# Mutating an antibody Fv against a Pseudomonas SH3 domain protein

The target, a variant SH3 domain-containing protein from Pseudomonas: MKYVVIKSHRSEYPQPICFAKGALLTVGQRFEGHDGWQDWYLCSCQAQTPGWVPAQIIEALGVGQGRAREPYNAHELDVDPGQLIETLRALNGWYWCRRLSNGELGWLPGEVLHLQG

The starting Fv, heavy chain (HC) and light chain (LC): VH: DVQLQESGPSLVKPSQTLSLTCSVTGDSIEFKTWSWIRKFPGNRLEYMGFVSYKGPTLYNPSLKSRISITRDTSKNQYYLDLNSVTTEDTATYYCANLVLQYWGQGTLVTVSA VL: DIVLTQSPATLSVTPGNSVSLSCRASQSVGKLLHWYQQKSHESPRLLIKYANELVSGIPSRFSGSGSGTDFTLSINSVETEDFGMYFCQQNSGFTLTFGGGTKLEIK

A model of the two together, with the target as the first chain:
Amino acid sequence: MKYVVIKSHRSEYPQPICFAKGALLTVGQRFEGHDGWQDWYLCSCQAQTPGWVPAQIIEALGVGQGRAREPYNAHELDVDPGQLIETLRALNGWYWCRRLSNGELGWLPGEVLHLQG
Amino acid sequence: DVQLQESGPSLVKPSQTLSLTCSVTGDSIEFKTWSWIRKFPGNRLEYMGFVSYKGPTLYNPSLKSRISITRDTSKNQYYLDLNSVTTEDTATYYCANLVLQYWGQGTLVTVSA
Amino acid sequence: DIVLTQSPATLSVTPGNSVSLSCRASQSVGKLLHWYQQKSHESPRLLIKYANELVSGIPSRFSGSGSGTDFTLSINSVETEDFGMYFCQQNSGFTLTFGGGTKLEIK
């Protein structure tokens, strides 16, 4: 699906969590709080800053342990209004996107996107 | 030119709630993540947690039953509430951005009967 | 929690000499180790991020090295404005933690 950016978005972490399929994960707390976030877990992988990982990515291996079902990269795009975006996947209110101008991949929250008619 | 400024009482009695405000100027808090840190006597620093515009509020597990971090975008402020304080909560409290590059000046809060 | 142990606790130095400050992590943090300076009555100031990346505006006499569990902050030719507290900080564990600090003071 093709979208146009309607709000700026900036990544706050320069090195977000990233791992390949089969990576071992330490699985921490389940997200508690706002509606729509129940399917996220705080995870660590190797010596990376912990990040929120969708439950769909995690194969449980026991208490506090998991394995990546697929590759995952928590990188977010830096975007400004008017940029054109192709969405590749939707997951828990976020979209894995390609910026059309340069092919860069990354997550964007759905609220910054508008479906192009 | 982001500036952060803590405000609130300098003295709180044991068992009460410590409440602090961080006022942010030079940037909007609406689409960013904001932290609280404290420094105890003896120079020990403790990360307390953060609040974000989207996604979870995250707390240091040692404080999880007592801490609340909230925000009000219309005032460009975010807040710390620490319940059931004891004299061991006496510290200088700082607000800061997510990556701990921009810090407030700090405010000393003494917990004493 | 990941414990960061800084040594020495106090380091006395004559201006012009070089010093090294140690930070050891209880488990590997990769390069997710950052250094702060805090002078009296001031807020912490970020000096080095990701073990060895000098922050814009910080004098080049500061440098960082290490990875995993052992990290060093080096100050080449200490100046009088460098005296104060130095803290390391990690963000690899689920809880962000700081070291206990090293006080750099004039000899």

The site ran from the target's R10–Q15 loop to the strands around L42 and the A47–P50 loop, with E111 at one edge. Antibody numbering here is sequential along each chain, and residues without an HC or LC label are the target's. All structures and binding effects below were computed, and none should be taken as a measurement.

## CDR-L3 and the heavy-chain rim

HC F31W with LC F94Y was likely to be very detrimental to binding, relative to the starting design. LC F94 had rested on the T26–G28 and L42–S44 strands and P50, while HC F31 only grazed K7 and E111. The mutant had no reliable pose, leaving the cause open.

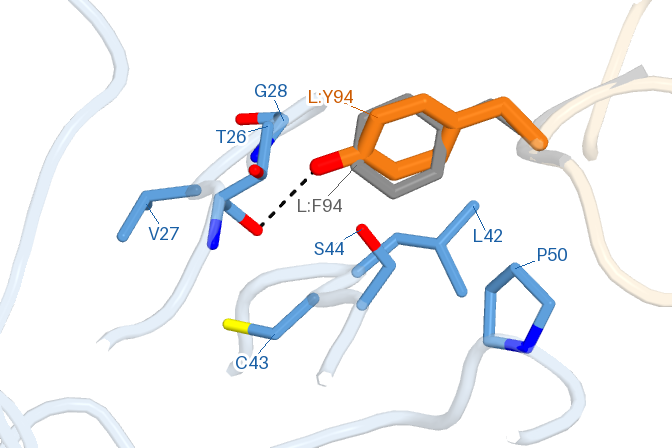
LC F94Y beside target T26–G28, L42–S44 and P50, with the old side chain gray, the new one orange and target residues blue. These views use one predicted model apiece and draw its polar contacts as dashes; the description keeps to bonds found in a majority of the models.

Our model estimated that HC G55D with LC N91D left binding about unchanged. LC D91 kept asparagine's hydrogen bonds to T49, and HC D55 packed against W52. HC K54 switched its salt bridge from E111 to E76.

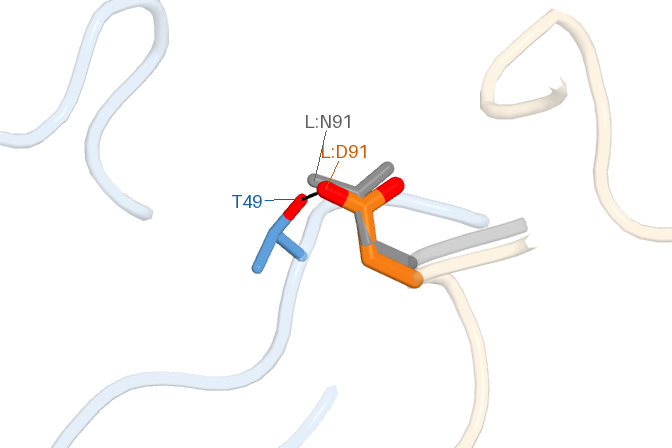
LC N91D beside target T49.

LC S92A was predicted to perform like the working design, still the starting Fv. Both side chains only brushed the region around Q48 and P50, so the hydroxyl seemed dispensable.

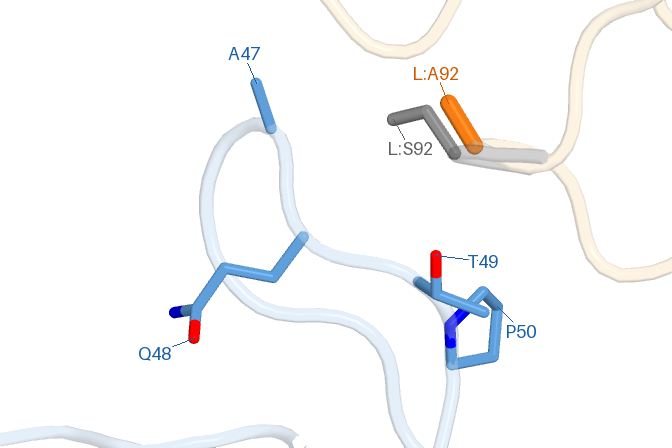
LC S92A beside target A47–P50.

LC S28L, Y50S and G93A together were likely to harm binding badly. Serine could hardly replace the LC Y50 ring lying against P14 and Q15, but with three mutations and no trustworthy pose, that explanation remained a guess.

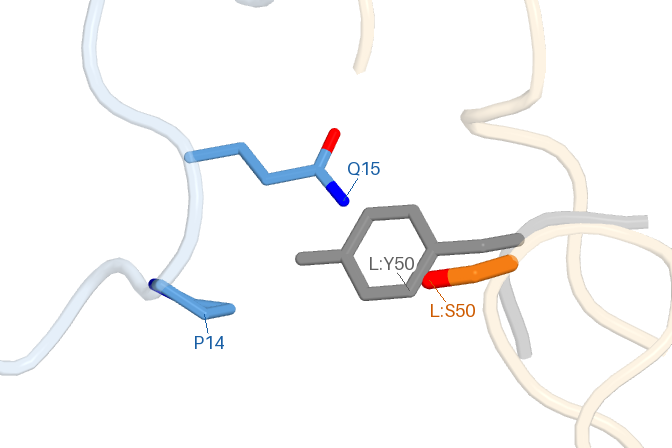
LC Y50S, laid onto the earlier pose, with target P14 and Q15.

The model estimated that HC K32H with HC L58H sharply diminished binding. HC K32 had leaned on E12, and HC L58 had skimmed Q29, L42 and W52. Neither histidine could be placed with confidence.

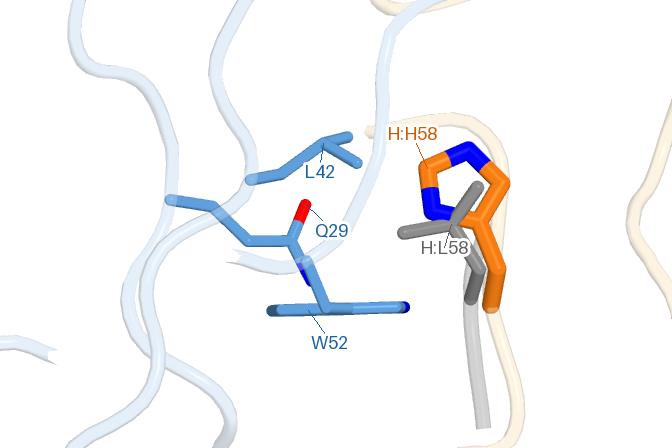
HC L58H beside target Q29, L42 and W52.

HC F31E came out level with the working design in the prediction. Glutamate formed a salt bridge with K7, as did HC E30. Such exposed charge pairs often gain little over contact with water, which could explain the tie.

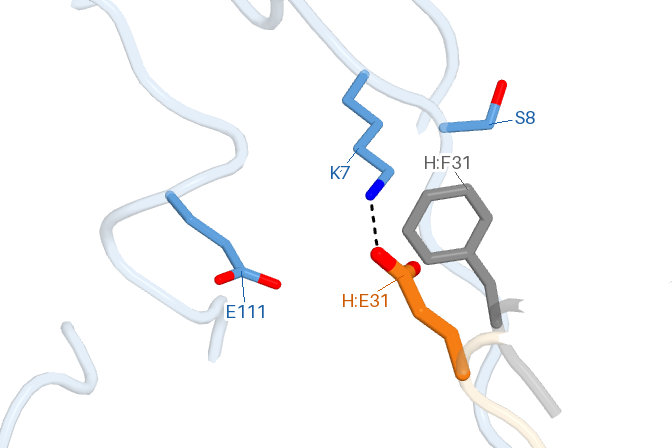
HC F31E beside target K7, S8 and E111.

HC K54D, HC V99A and LC G93V were likely to be strongly detrimental as a set. HC K54 had packed on P109 and paired with E111, which aspartate might repel. The other two positions made only glancing contact, and no dependable pose emerged to test the idea.

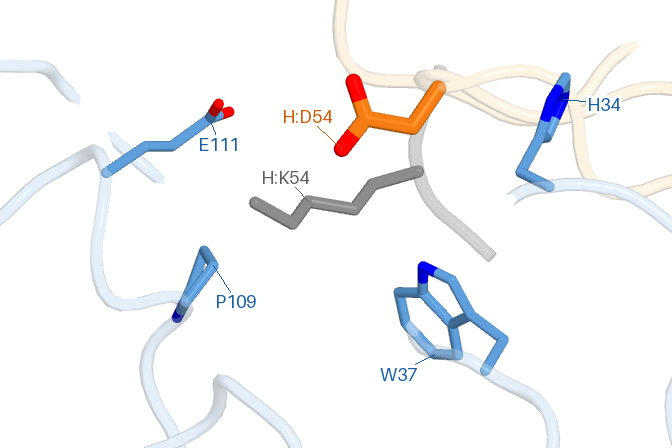
HC K54D, laid onto the earlier pose, with target H34, W37, P109 and E111.

By the model's estimate, LC S28I, N91K and F94E greatly reduced binding. Charges replaced both a hydrogen-bonding partner of T49 and the ring on the strands. Burying them could be costly, though the pose was too uncertain to tell.

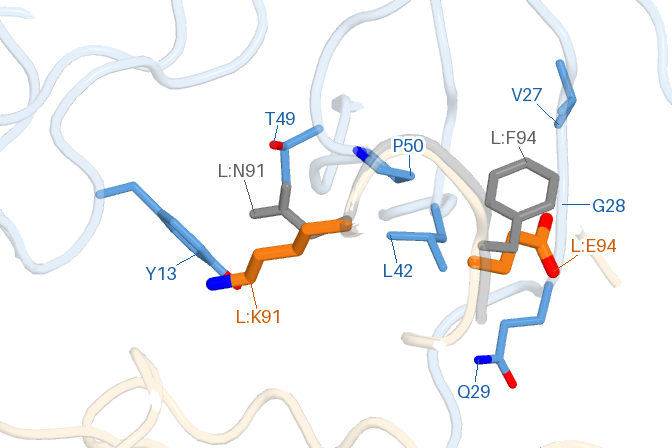
LC F94E and N91K, laid onto the earlier pose, with target Y13, V27–Q29, L42, T49 and P50.

HC K32Y, HC G55W and LC F94Y were predicted to fall far short of the working design. Bulk was added near E12, near target F31 and on the strands, and no convincing complex formed. LC F94Y was shared with the first mutant, but again had company.

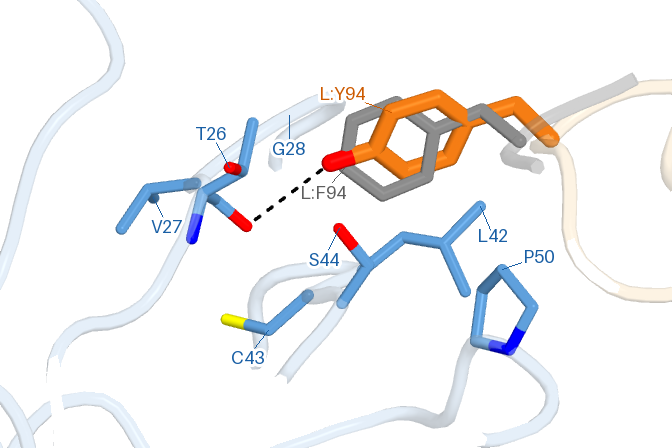
LC F94Y beside target T26–G28, L42–S44 and P50.

## CDR-H2 and the neighboring heavy-chain loops

HC P56M, HC L58Y and LC K31N were likely to benefit binding, and this mutant became the working design. Methionine kept proline's contacts with target F31 and W52, while tyrosine settled against Q29 and L42, which leucine had only skimmed. LC N31 just reached Q15. HC F50 and HC Y53 also gained packing on W52 and W94, respectively, and HC E30 paired with K7. A fuller fit may have helped, but no single mutation could be credited.

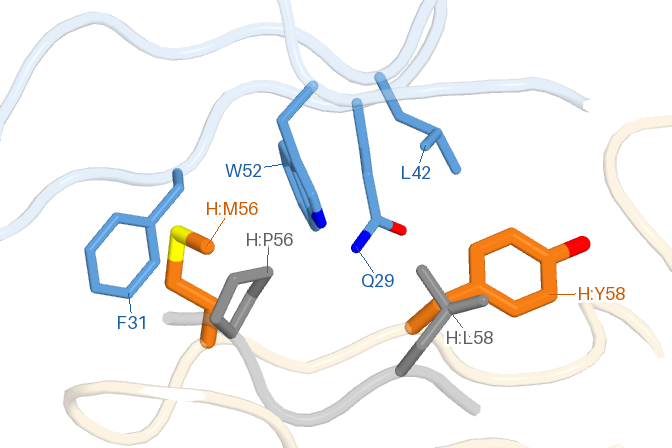
HC P56M and L58Y beside target Q29, F31, L42 and W52.

Our model estimated that HC L98I with LC S92A boosted binding, so both were carried forward. Isoleucine packed on E12 and Y13 as leucine had, and HC V99 lost its contact with P14. LC S92A alone had been neutral earlier, which pointed tentatively to isoleucine, but the contacts did not explain the gain.

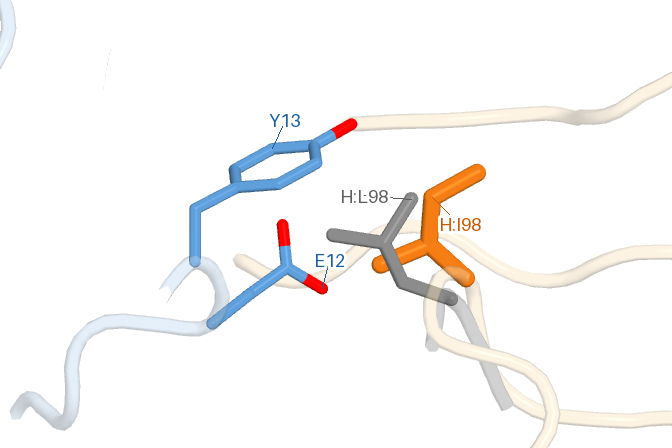
HC L98I beside target E12 and Y13.

HC Y58L, HC I98P and LC N31K were predicted to underperform the working design by a wide margin. Two were reversions, which loosened contact with Q29 and L42 and gave up Q15. Proline lost steady contact with E12 and Y13, and the HC Y59 backbone hydrogen bond to Q29 disappeared. Any of these losses could have mattered.

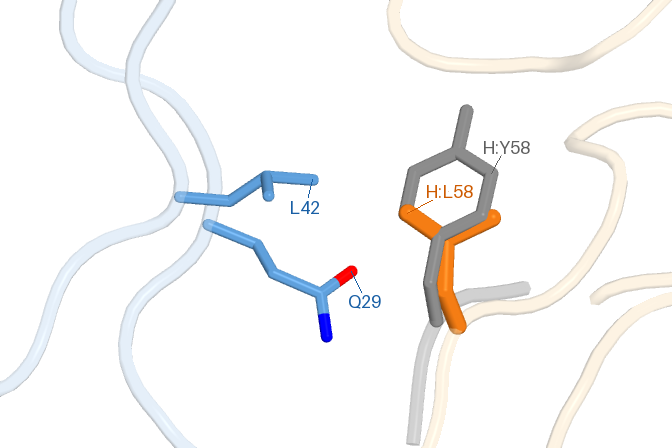
HC Y58L beside target Q29 and L42.

HC F31I with HC Y53L was likely to weaken binding. By then, HC F31 packed on P109, E111 and V112, whereas isoleucine made only light contacts. HC Y53 had lain against W37, W94 and P109 and hydrogen-bonded to E111; leucine kept only W94. The salt bridges to K7 and E111 also went, suggesting that the smaller side chains had loosened this whole edge.

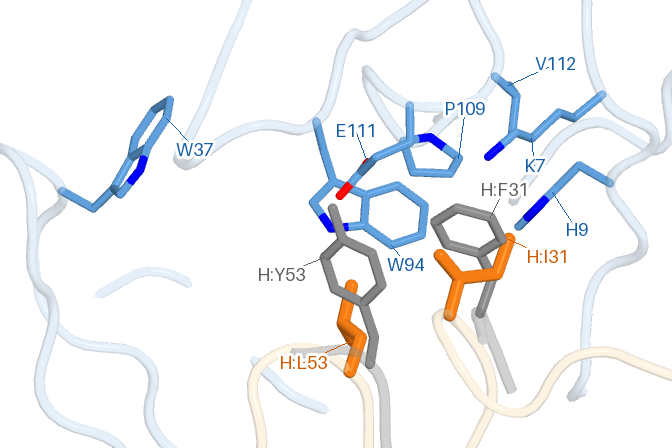
HC F31I and Y53L beside target K7, H9, W37, W94, P109, E111 and V112.

The model estimated that HC S52A improved binding, and it joined the working design. Serine had no steady target contact, while alanine lightly touched W52, and HC T57 gained a backbone hydrogen bond to Q29. Removing the hydroxyl may have let CDR-H2 sit more comfortably.

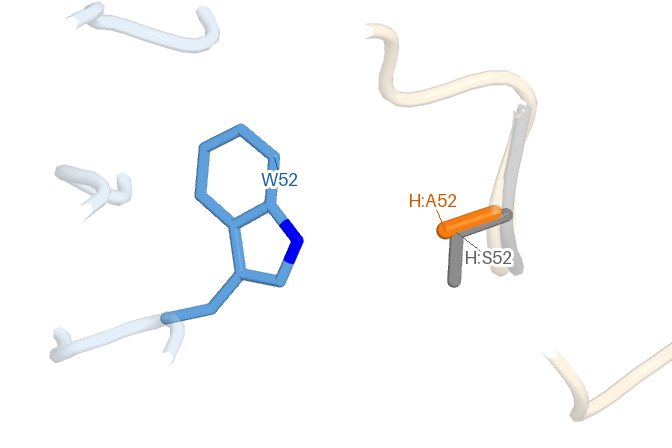
HC S52A beside target W52.

## The target's strands and flanking loops

HC G55D with LC F94Y was predicted to do much worse than the working design. HC D55, like glycine, only grazed target F31. LC Y94 kept G28 and L42 but lost its packing on T26, C43, S44 and P50. HC G55D had appeared in a neutral mutant, whereas every mutant with LC F94Y fared badly. I suspected a poor fit for the added hydroxyl, although that mutation was never tested alone.

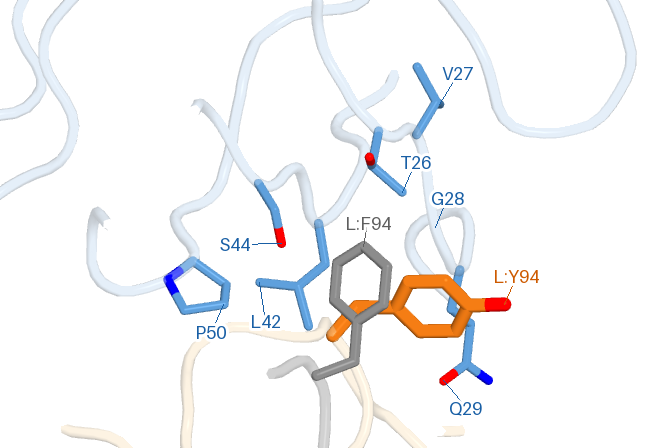
LC F94Y beside target T26–Q29, L42, S44 and P50.

HC T33D with LC Y50I was likely to be detrimental to binding. Aspartate kept the backbone hydrogen bond to E12 and added a hydrogen bond to Y13, but traded threonine's other bond to E12 for a close like charge. Isoleucine lost P14 and only brushed Q15. Repulsion and lost packing were both plausible causes.

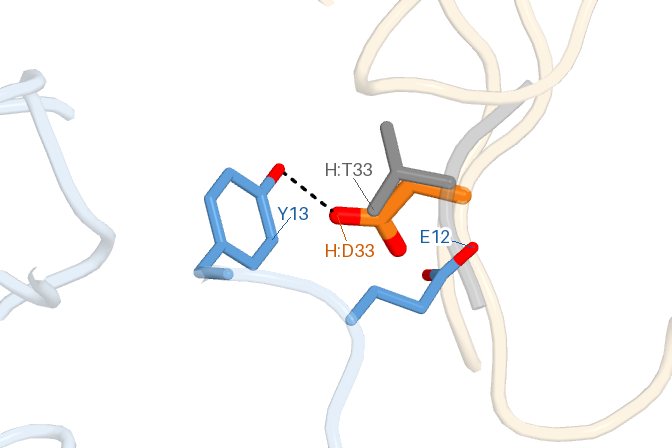
HC T33D beside target E12 and Y13.

Our model estimated that LC N91T with LC G93K diminished binding. Threonine kept the hydrogen bonds to T49 but no longer packed against it, and lysine, like glycine, just grazed P50. LC F94 lost T26 and G28, and HC T57 lost its bond to Q29, hinting that CDR-L3 and its neighbors had shifted.

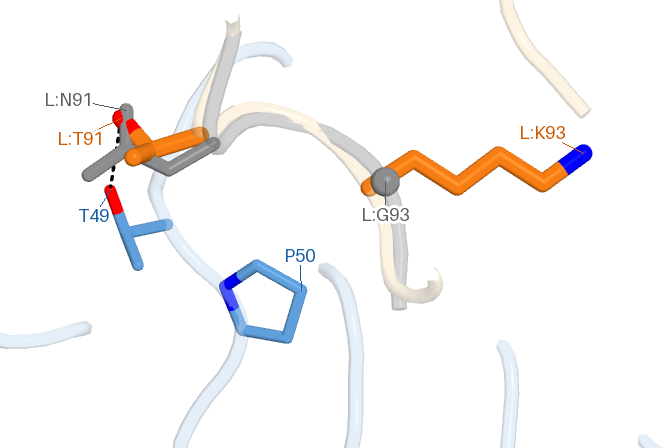
LC N91T and G93K beside target T49 and P50.

## What this target wants from a binder

The best design carried HC S52A, P56M, L58Y and L98I with LC K31N and S92A. It had a confidently modelled interface and was predicted to bind far better than the start.

Its sequence: VH: DVQLQESGPSLVKPSQTLSLTCSVTGDSIEFKTWSWIRKFPGNRLEYMGFVAYKGMTYYNPSLKSRISITRDTSKNQYYLDLNSVTTEDTATYYCANIVLQYWGQGTLVTVSA VL: DIVLTQSPATLSVTPGNSVSLSCRASQSVGNLLHWYQQKSHESPRLLIKYANELVSGIPSRFSGSGSGTDFTLSINSVETEDFGMYFCQQNAGFTLTFGGGTKLEIK

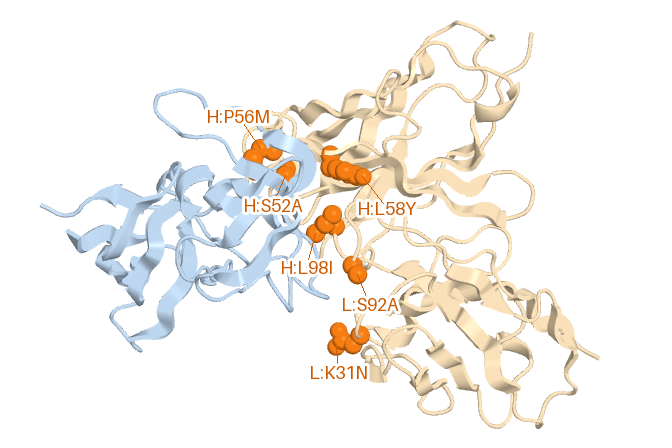
The final complex, with the target pale blue, the binder pale orange and side chains that differ from the start as orange spheres.

The predictions favored phenylalanine at LC 94 on the target's strands, asparagine at LC 91 hydrogen-bonding to T49, and tyrosine at LC 50 against P14 and Q15. Around E12 and Y13, they favored a neutral hydrogen-bonding threonine at HC 33, lysine at HC 32 and a branched hydrophobic residue at HC 98.

In CDR-H2, the preferred combination was a small alanine at HC 52, methionine at HC 56 against target F31, W40 and W52, and tyrosine at HC 58 on L42. HC Y53 and HC K54 supplied a hydrogen bond and a positive charge for E111, with HC F31 packing nearby.

The predictions argued against tyrosine or a charge at LC 94, bulk at LC 93, acids at HC 33 or HC 54, proline at HC 98, and smaller replacements for the rings at HC 53 and LC 50. All those warnings came from combined mutations, so each remained an inference.